# Refining a minibinder against Bub3

The target is the mitotic checkpoint protein Bub3 from Mucoromycota.

Target sequence: MAERLVFIYDLRNMKETLQRRESSLKYQTRMVRCMRDGLGYASSSIEGRVAVEFFDPSAESQAKKYAFKCHRKQIDGVETIYPVNALAYHPIHGTFASGGSDGGVTLWDGFNKKRLRQYNPYPTSISSLSWSCDGKTLAVASSYTFDEGEKDHPPDQIFLRSISDQEARPKTLPPSSASSAALGK

Starting binder sequence: NDEDEDYLRVTLAPDDDGNLYPVGLEILDGDISEEEVREVLEENSDKSLEEKIEALAEFFEDYMEREREQ

Predicted starting complex, target first:
Amino acid sequence: MAERLVFIYDLRNMKETLQRRESSLKYQTRMVRCMRDGLGYASSSIEGRVAVEFFDPSAESQAKKYAFKCHRKQIDGVETIYPVNALAYHPIHGTFASGGSDGGVTLWDGFNKKRLRQYNPYPTSISSLSWSCDGKTLAVASSYTFDEGEKDHPPDQIFLRSISDQEARPKTLPPSSASSAALGK
Amino acid sequence: NDEDEDYLRVTLAPDDDGNLYPVGLEILDGDISEEEVREVLEENSDKSLEEKIEALAEFFEDYMEREREQ
């Protein structure tokens, strides 16, 4: 249980923990990334899950947190579950990409809790993802993460992929984001 | 449709020190300078793979800025 703690810091005072909380994920956390608006973060696990959490400790805010399964395949009748190694928030829309040891990259709409797009898998594990500042390019690192131990594997590769605005934006705005829609986007 | 489109692919291999260097470079769309991409990777040769892709994403944005100003 102690290994499931999340420590939250104020960047102005890194000597002291601002908050301590228990992770919503049951298994070892692989990656954590803050939302663009600073209100929360996404975290991922070695067991094919992503959790979306919020910094505000109020009961109202904490009721919005959730988790979901991803990066899982049926292989020979057995559910194979892959680590989610990479998360990256879109710099404009607040949607995000996840990358797993299945070689998959998936775009998610955190507002509507929906998958936006799933790409054809890359040659091996996704080890890292990064968006250009304009959100039009997603950089993908494909590198074997040794989840299956020492074995023959594809070489390390980097891919740059064009992502259209339509592809990366939320499909519909939730009612609670009506004030966000007033931003004229 | 452009849903399967990668426009740059870099294949890397370790040198004697374990730093990843480009051994293959494919530009599939656009007029990106191969020489400039190699330069970004060489300038970041001792960096992690994550840092390398961050540098490439930044280069691409800076490259577009320069193109607009010309």

Every structure and every effect on binding described here is a computed prediction, with no laboratory measurement behind it.

## Design 1: Y7F + L49Y

The Y7F + L49Y variant's affinity is estimated to be far lower than that of the starting design. In the binder's first strand, F7 lacks the hydroxyl that hydrogen-bonds to Bub3's T137. In its second helix, Y49 adds hydrogen bonds to target S143 and Q157, but binder L12 and L20 stop packing against target D156. The larger ring may displace its neighbours, though the two substitutions are not tested separately.

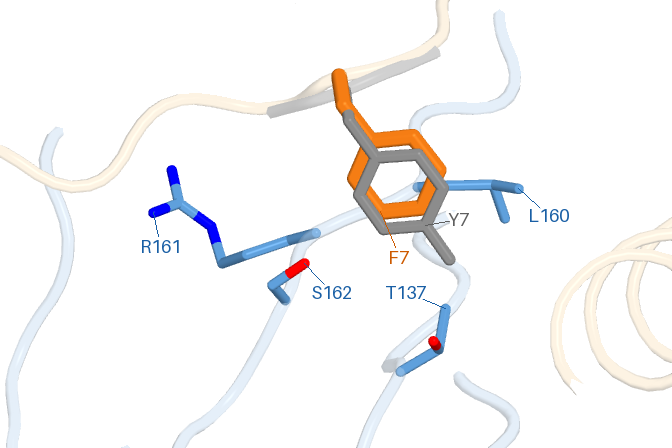
Y7F, with the old side chain in gray, the new one in orange, and target T137, L160, R161 and S162 in blue. Here and below, any dashes link polar atoms that lie close in one sampled model; the description keeps to bonds found in a majority of the models.

## Design 2: T11N + E50K

With T11N + E50K, the binder's predicted hold on Bub3 loosens sharply. On the first strand, N11 keeps a hydrogen bond to target Q157 but loses threonine's packing against that residue and P155. On the second helix, E50K replaces a salt bridge to target R33 with two positive charges side by side. Either the lost packing or the repulsion could contribute.

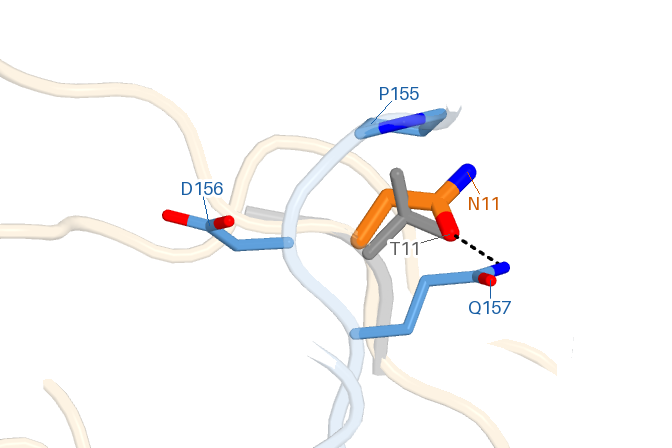
T11N beside target P155, D156 and Q157.

## Design 3: V10S + E61D

Once V10S + E61D is introduced, the binder is expected to bind much more weakly. It cannot be placed reliably on Bub3, so only the old contacts offer clues. Binder V10 pairs backbone to backbone with target I158, while E61, on the second helix, hydrogen-bonds to the backbone of target C133. Serine may support the strand less well than valine, and aspartate may be too short.

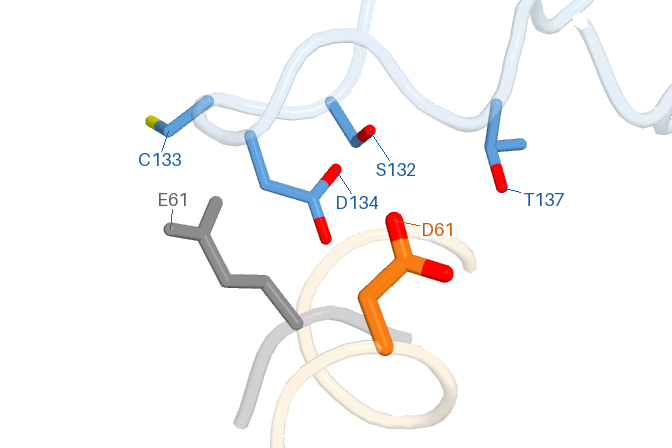
E61D, laid onto the earlier design's pose, near target S132, C133, D134 and T137.

## Design 4: L25I

Should L25I be made, recognition of Bub3 is predicted to improve. This position on the binder's second strand has no consistent contact with the target before or after. Binder E61 gains packing against target S132, but the contacts do not really explain the result. Isoleucine generally suits strands, so it may steady the fold. L25I is carried forward.

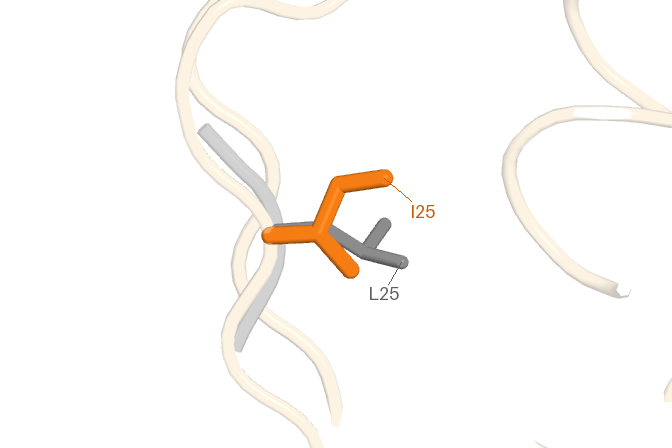
L25I, with no target residue close enough to be drawn.

## Design 5: E5D

The binder bearing E5D is predicted to stick about as well as the best design so far. In the loop before the first strand, E5 only grazes target R161 and S162, and D5 grazes R161 alone. Shortening a loosely engaged side chain while keeping its charge seems to matter little, and E5 stays.

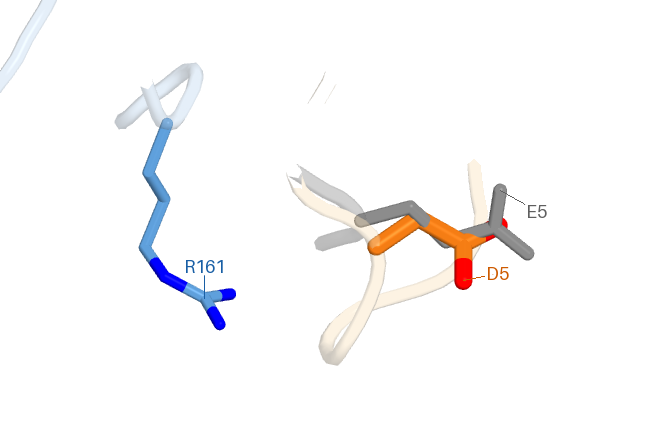
E5D next to target R161.

## Design 6: L8Y + L56W

Introducing L8Y + L56W greatly decreases the computed affinity, and no dependable bound arrangement emerges. Binder L8, on the first strand, and L56, on the second helix, both originally rest against target L160, with L56 also reaching target I158. Two large aromatic rings may overfill the space where strand, helix and target meet.

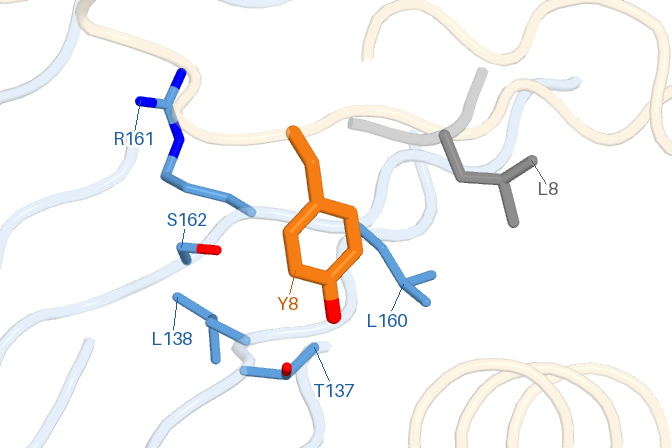
L8Y, superimposed on the earlier design's pose, with target T137, L138, L160, R161 and S162.

## Design 7: L56V + R68Q

The L56V + R68Q variant's affinity is estimated to be close to that of the best design so far. The smaller V56 keeps its contact with target L160 but no longer reaches I158. Farther along the helix, Q68 removes a positive charge from beside target K136. A small loss and a small gain may cancel, or neither may matter much. The pair is not kept.

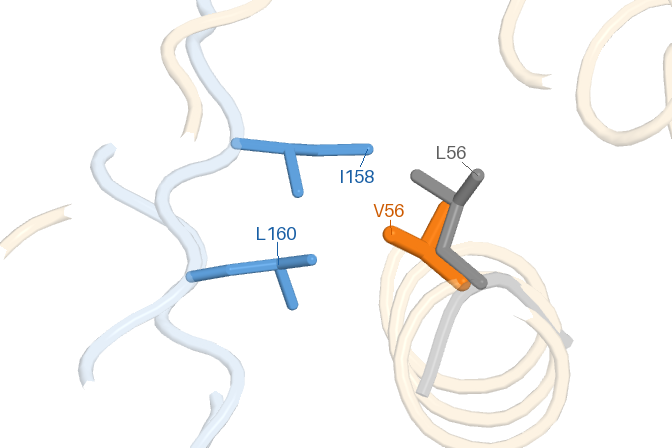
L56V alongside target I158 and L160.

## Design 8: L12M + K52L

With L12M + K52L, the modelled hold on Bub3 loosens greatly. M12 preserves the first strand's backbone hydrogen bond to target D156 and its packing against D156 and I158. On the second helix, L52 settles against target I158, which lysine only brushes. These contacts do not account for the drop, a reminder that extra hydrophobic contact need not help.

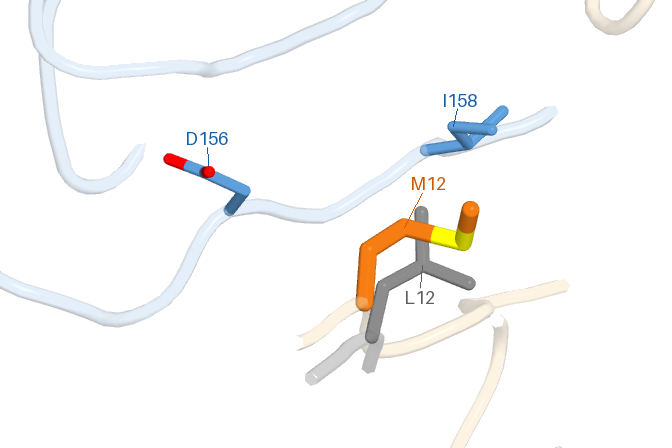
L12M with target D156 and I158.

## Design 9: L8K + E65D

Once L8K + E65D is introduced, predicted binding becomes far weaker, and the binder's placement is uncertain. E65, on the second helix, has no lasting target contact to lose, whereas L8 lies against target L160. Putting a charge in that hydrophobic spot is the likelier problem, although aspartate may also destabilize the helix.

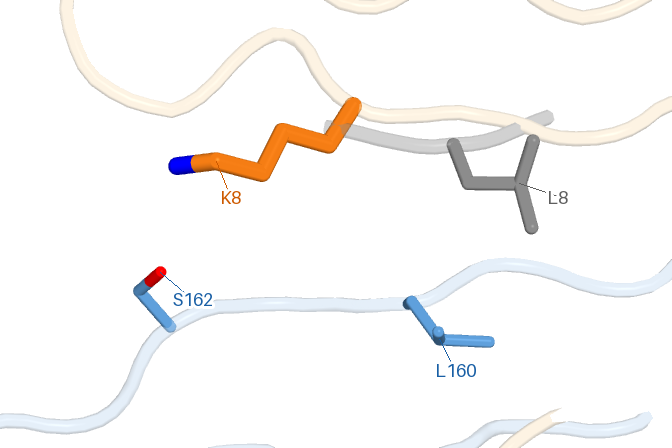
L8K, placed on the earlier design's pose, near target L160 and S162.

## Design 10: E61M

Should E61M be made, recognition of Bub3 is expected to continue essentially unaltered. Both side chains lie against target S132, C133 and D134. Methionine gives up hydrogen bonds to that loop's backbone but removes a negative charge near D134, and binder E58 picks up a bond to the backbone of target C133. The trade appears even, and the best design so far stands.

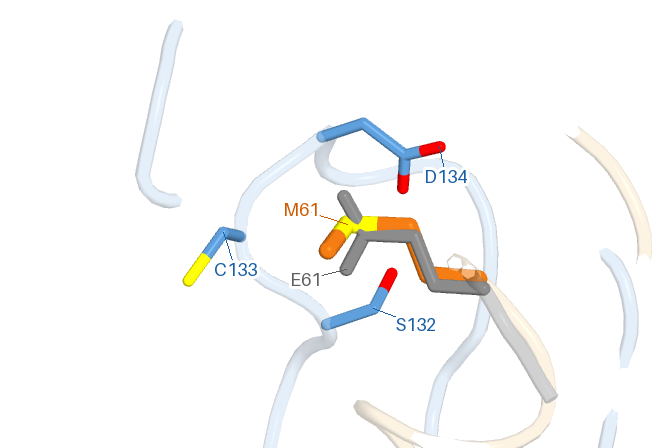
E61M against target S132, C133 and D134.

## Design 11: A57Q + E61N

The binder bearing A57Q + E61N is predicted to stick far worse than the best design so far. Q57 keeps alanine's contact with target S132, reaches A139 and hydrogen-bonds to the backbone of S130, but N61 only skims the target. The salt bridge from binder E50 to target R33 disappears, as does binder L49's contact with target A141. Added bulk at 57, shorter reach at 61, or both may unseat the helix.

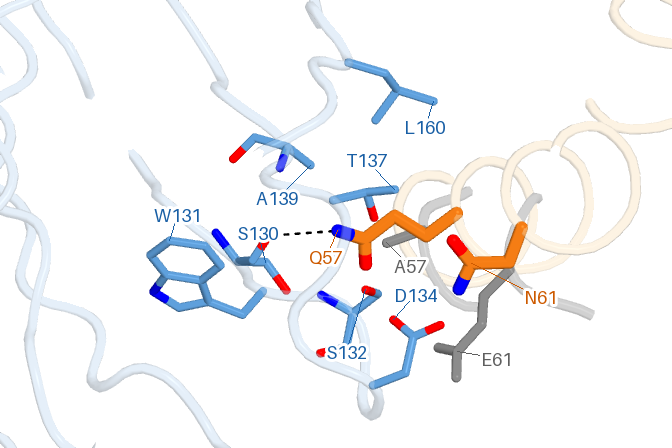
A57Q + E61N among target S130, S132, D134, T137 and A139.

## Design 12: E5D + L49V

Introducing E5D + L49V decreases the predicted affinity. D5 forms a salt bridge with target R161, but where L49 fits against target A141 and I158, valine hardly reaches A141. Since E5D alone makes little difference, the lost hydrophobic packing at binder position 49 is the probable cause.

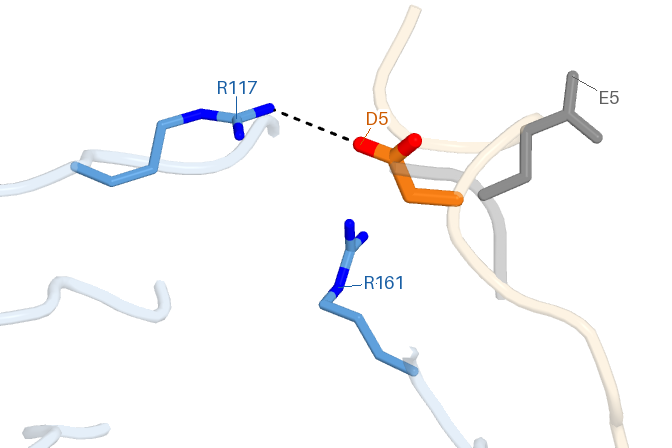
E5D near target R117 and R161.

## Design 13: L8V + R9Y

The L8V + R9Y variant's affinity is estimated to be far below that of the best design so far. Before the change, these first-strand neighbours lie against target L160 and F159, respectively. Valine may be too short or tyrosine a poor fit, but the modelled complex is too uncertain to say.

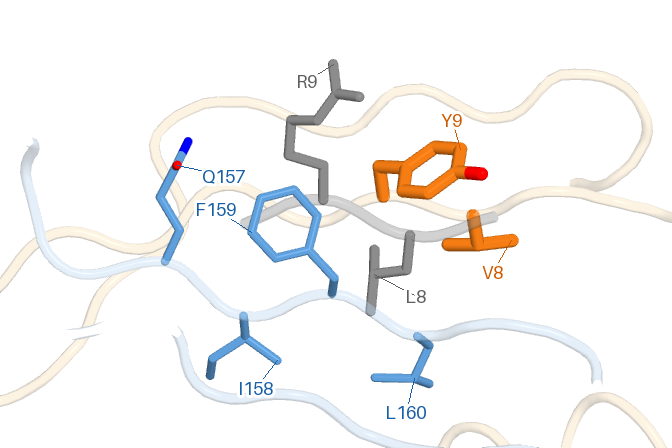
L8V + R9Y, overlaid on the earlier design's pose, with target Q157, I158, F159 and L160.

## Design 14: I53A + E61M

With I53A + E61M, the binder's predicted hold tightens. On the second helix, I53 presses against target S128, L129, S130, A139, A141 and I158, whereas alanine touches only I158. M61 lies along target S132 to D134, and packing against target D156 passes from binder L12 to L49.

Because E61M alone is about neutral, the gain points to I53A, by itself or together with methionine. A smaller side chain may let the helix sit more comfortably on Bub3's strands. Both substitutions are carried forward.

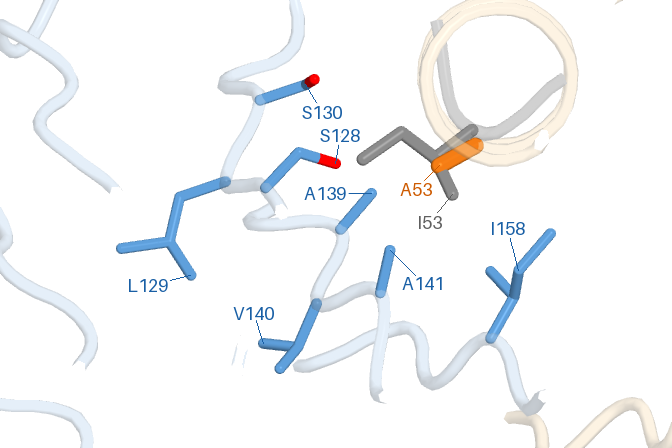
I53A facing target S128, L129, S130, A139, A141 and I158.

## Design 15: L49Y + F60Y

Once L49Y + F60Y is introduced, the binder is expected to bind far more weakly. Y60 touches target T137 and L160, just as phenylalanine does. Y49 keeps leucine's partners, extends to target S142 and S143, and hydrogen-bonds to the target backbone. The contacts show no obvious loss, but this second poor result with L49Y suggests that a bulky, polar-tipped ring is costly here.

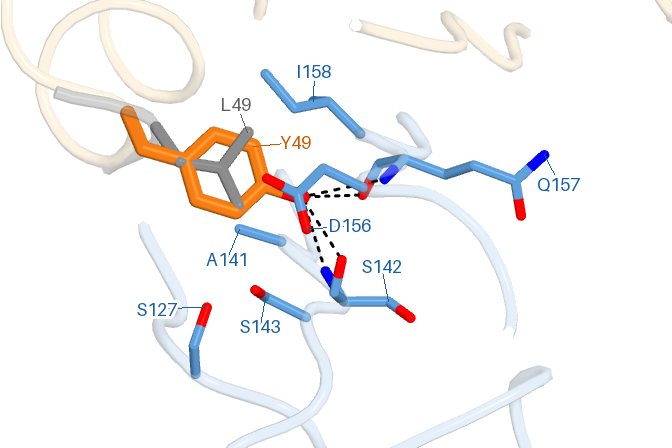
L49Y among target A141, S142, S143, D156, Q157 and I158.

## Design 16: E5D

Should E5D be made in the best design so far, predicted recognition stays much the same. Where E5 only brushes target R161, D5 forms a salt bridge with it and adds a backbone hydrogen bond to target S162. Such bonds in a loop may barely repay the cost of ordering it and displacing water. The substitution is not kept.

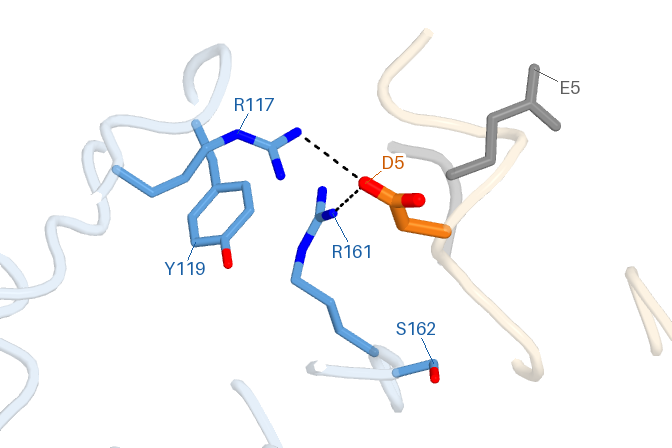
E5D with target R117, Y119, R161 and S162.

## Design 17: D6I + Y7L

The binder bearing D6I + Y7L is predicted to stick better than the best design so far. Just before the first strand, I6 gives up aspartate's hydrogen bond to target Y122 and salt bridge to R161, but stays against F159. L7 retains the backbone bond to target L160 and now packs against that residue as well as R161 and S162. Binder D2 also gains contacts with target Y119 and N120.

Aliphatic side chains plausibly suit the hydrophobic F159 and L160, though neither substitution can be credited alone. Both are carried forward.

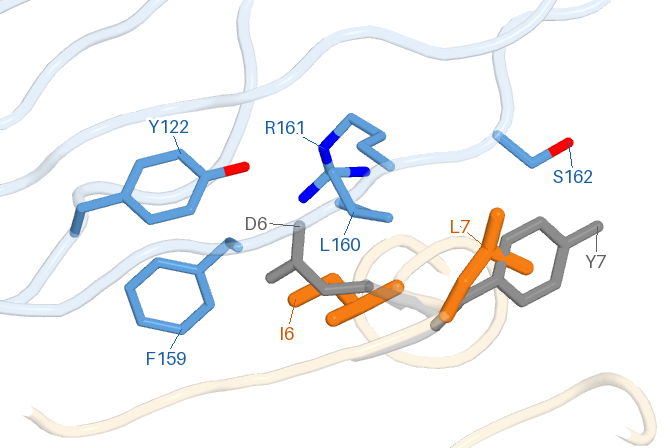
D6I + Y7L beside target Y122, F159, L160, R161 and S162.

## Design 18: E5D

Introducing E5D into this updated binder leaves its computed affinity about unchanged. E5 now forms salt bridges with target R117 and R161. D5 loses both, while keeping the backbone bond to target S162 and remaining near the negatively charged E167. Those salt bridges appear to contribute little, and E5 is retained.

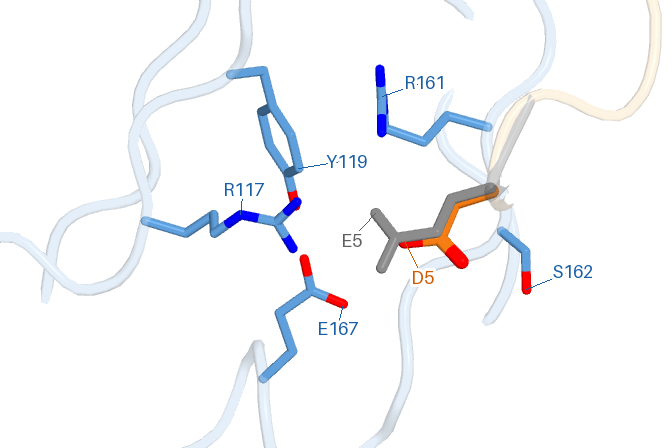
E5D amid target R117, Y119, R161, S162 and E167.

## The best design overall

Design 17 is the overall best. It carries D6I + Y7L + L25I + I53A + E61M and is predicted to bind far better than the starting design, with a confidently modelled interface.

Final binder sequence: NDEDEILLRVTLAPDDDGNLYPVGIEILDGDISEEEVREVLEENSDKSLEEKAEALAEFFMDYMEREREQ

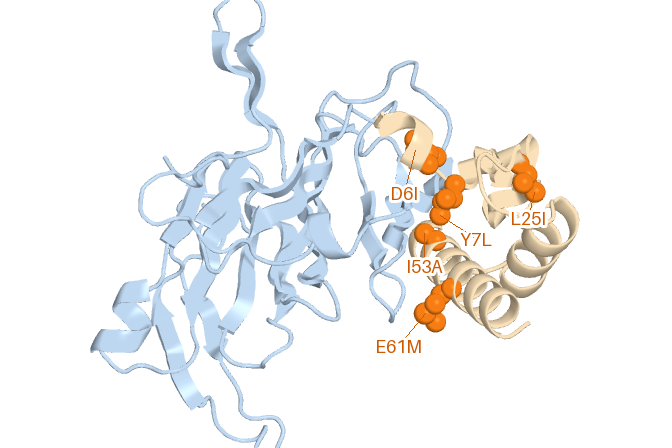
The final complex, with the target in pale blue, the binder in pale orange, and side chains that differ from the start as orange spheres.

## What Bub3 wants from a binder

The predictions favor a binder strand that pairs with target D156 to L160 through the backbones of L7, L8, V10 and L12. Aliphatic side chains suit these positions and neighbouring position 6, while R9 and T11 cover target F159, P155 and Q157. Away from the interface, isoleucine is preferred to leucine at binder position 25.

On the binder's second helix, they favor leucine at 49 against target A141 and I158, small alanines at 53 and 57, and hydrophobic residues at 56 and 60 against target L160. Position 61 does best with a long side chain, glutamate or methionine, that reaches target S132 to D134.

The predictions argue against shortening binder L49 or replacing it with tyrosine, disturbing positions 8 to 12, adding bulk at 56 or 57, and placing a positive charge near target R33. These warnings come from paired substitutions, so individual blame is tentative. Salt bridges at binder position 5 appear to offer little. Overall, the predictions favor side chains sized to fit over those that simply make more contacts.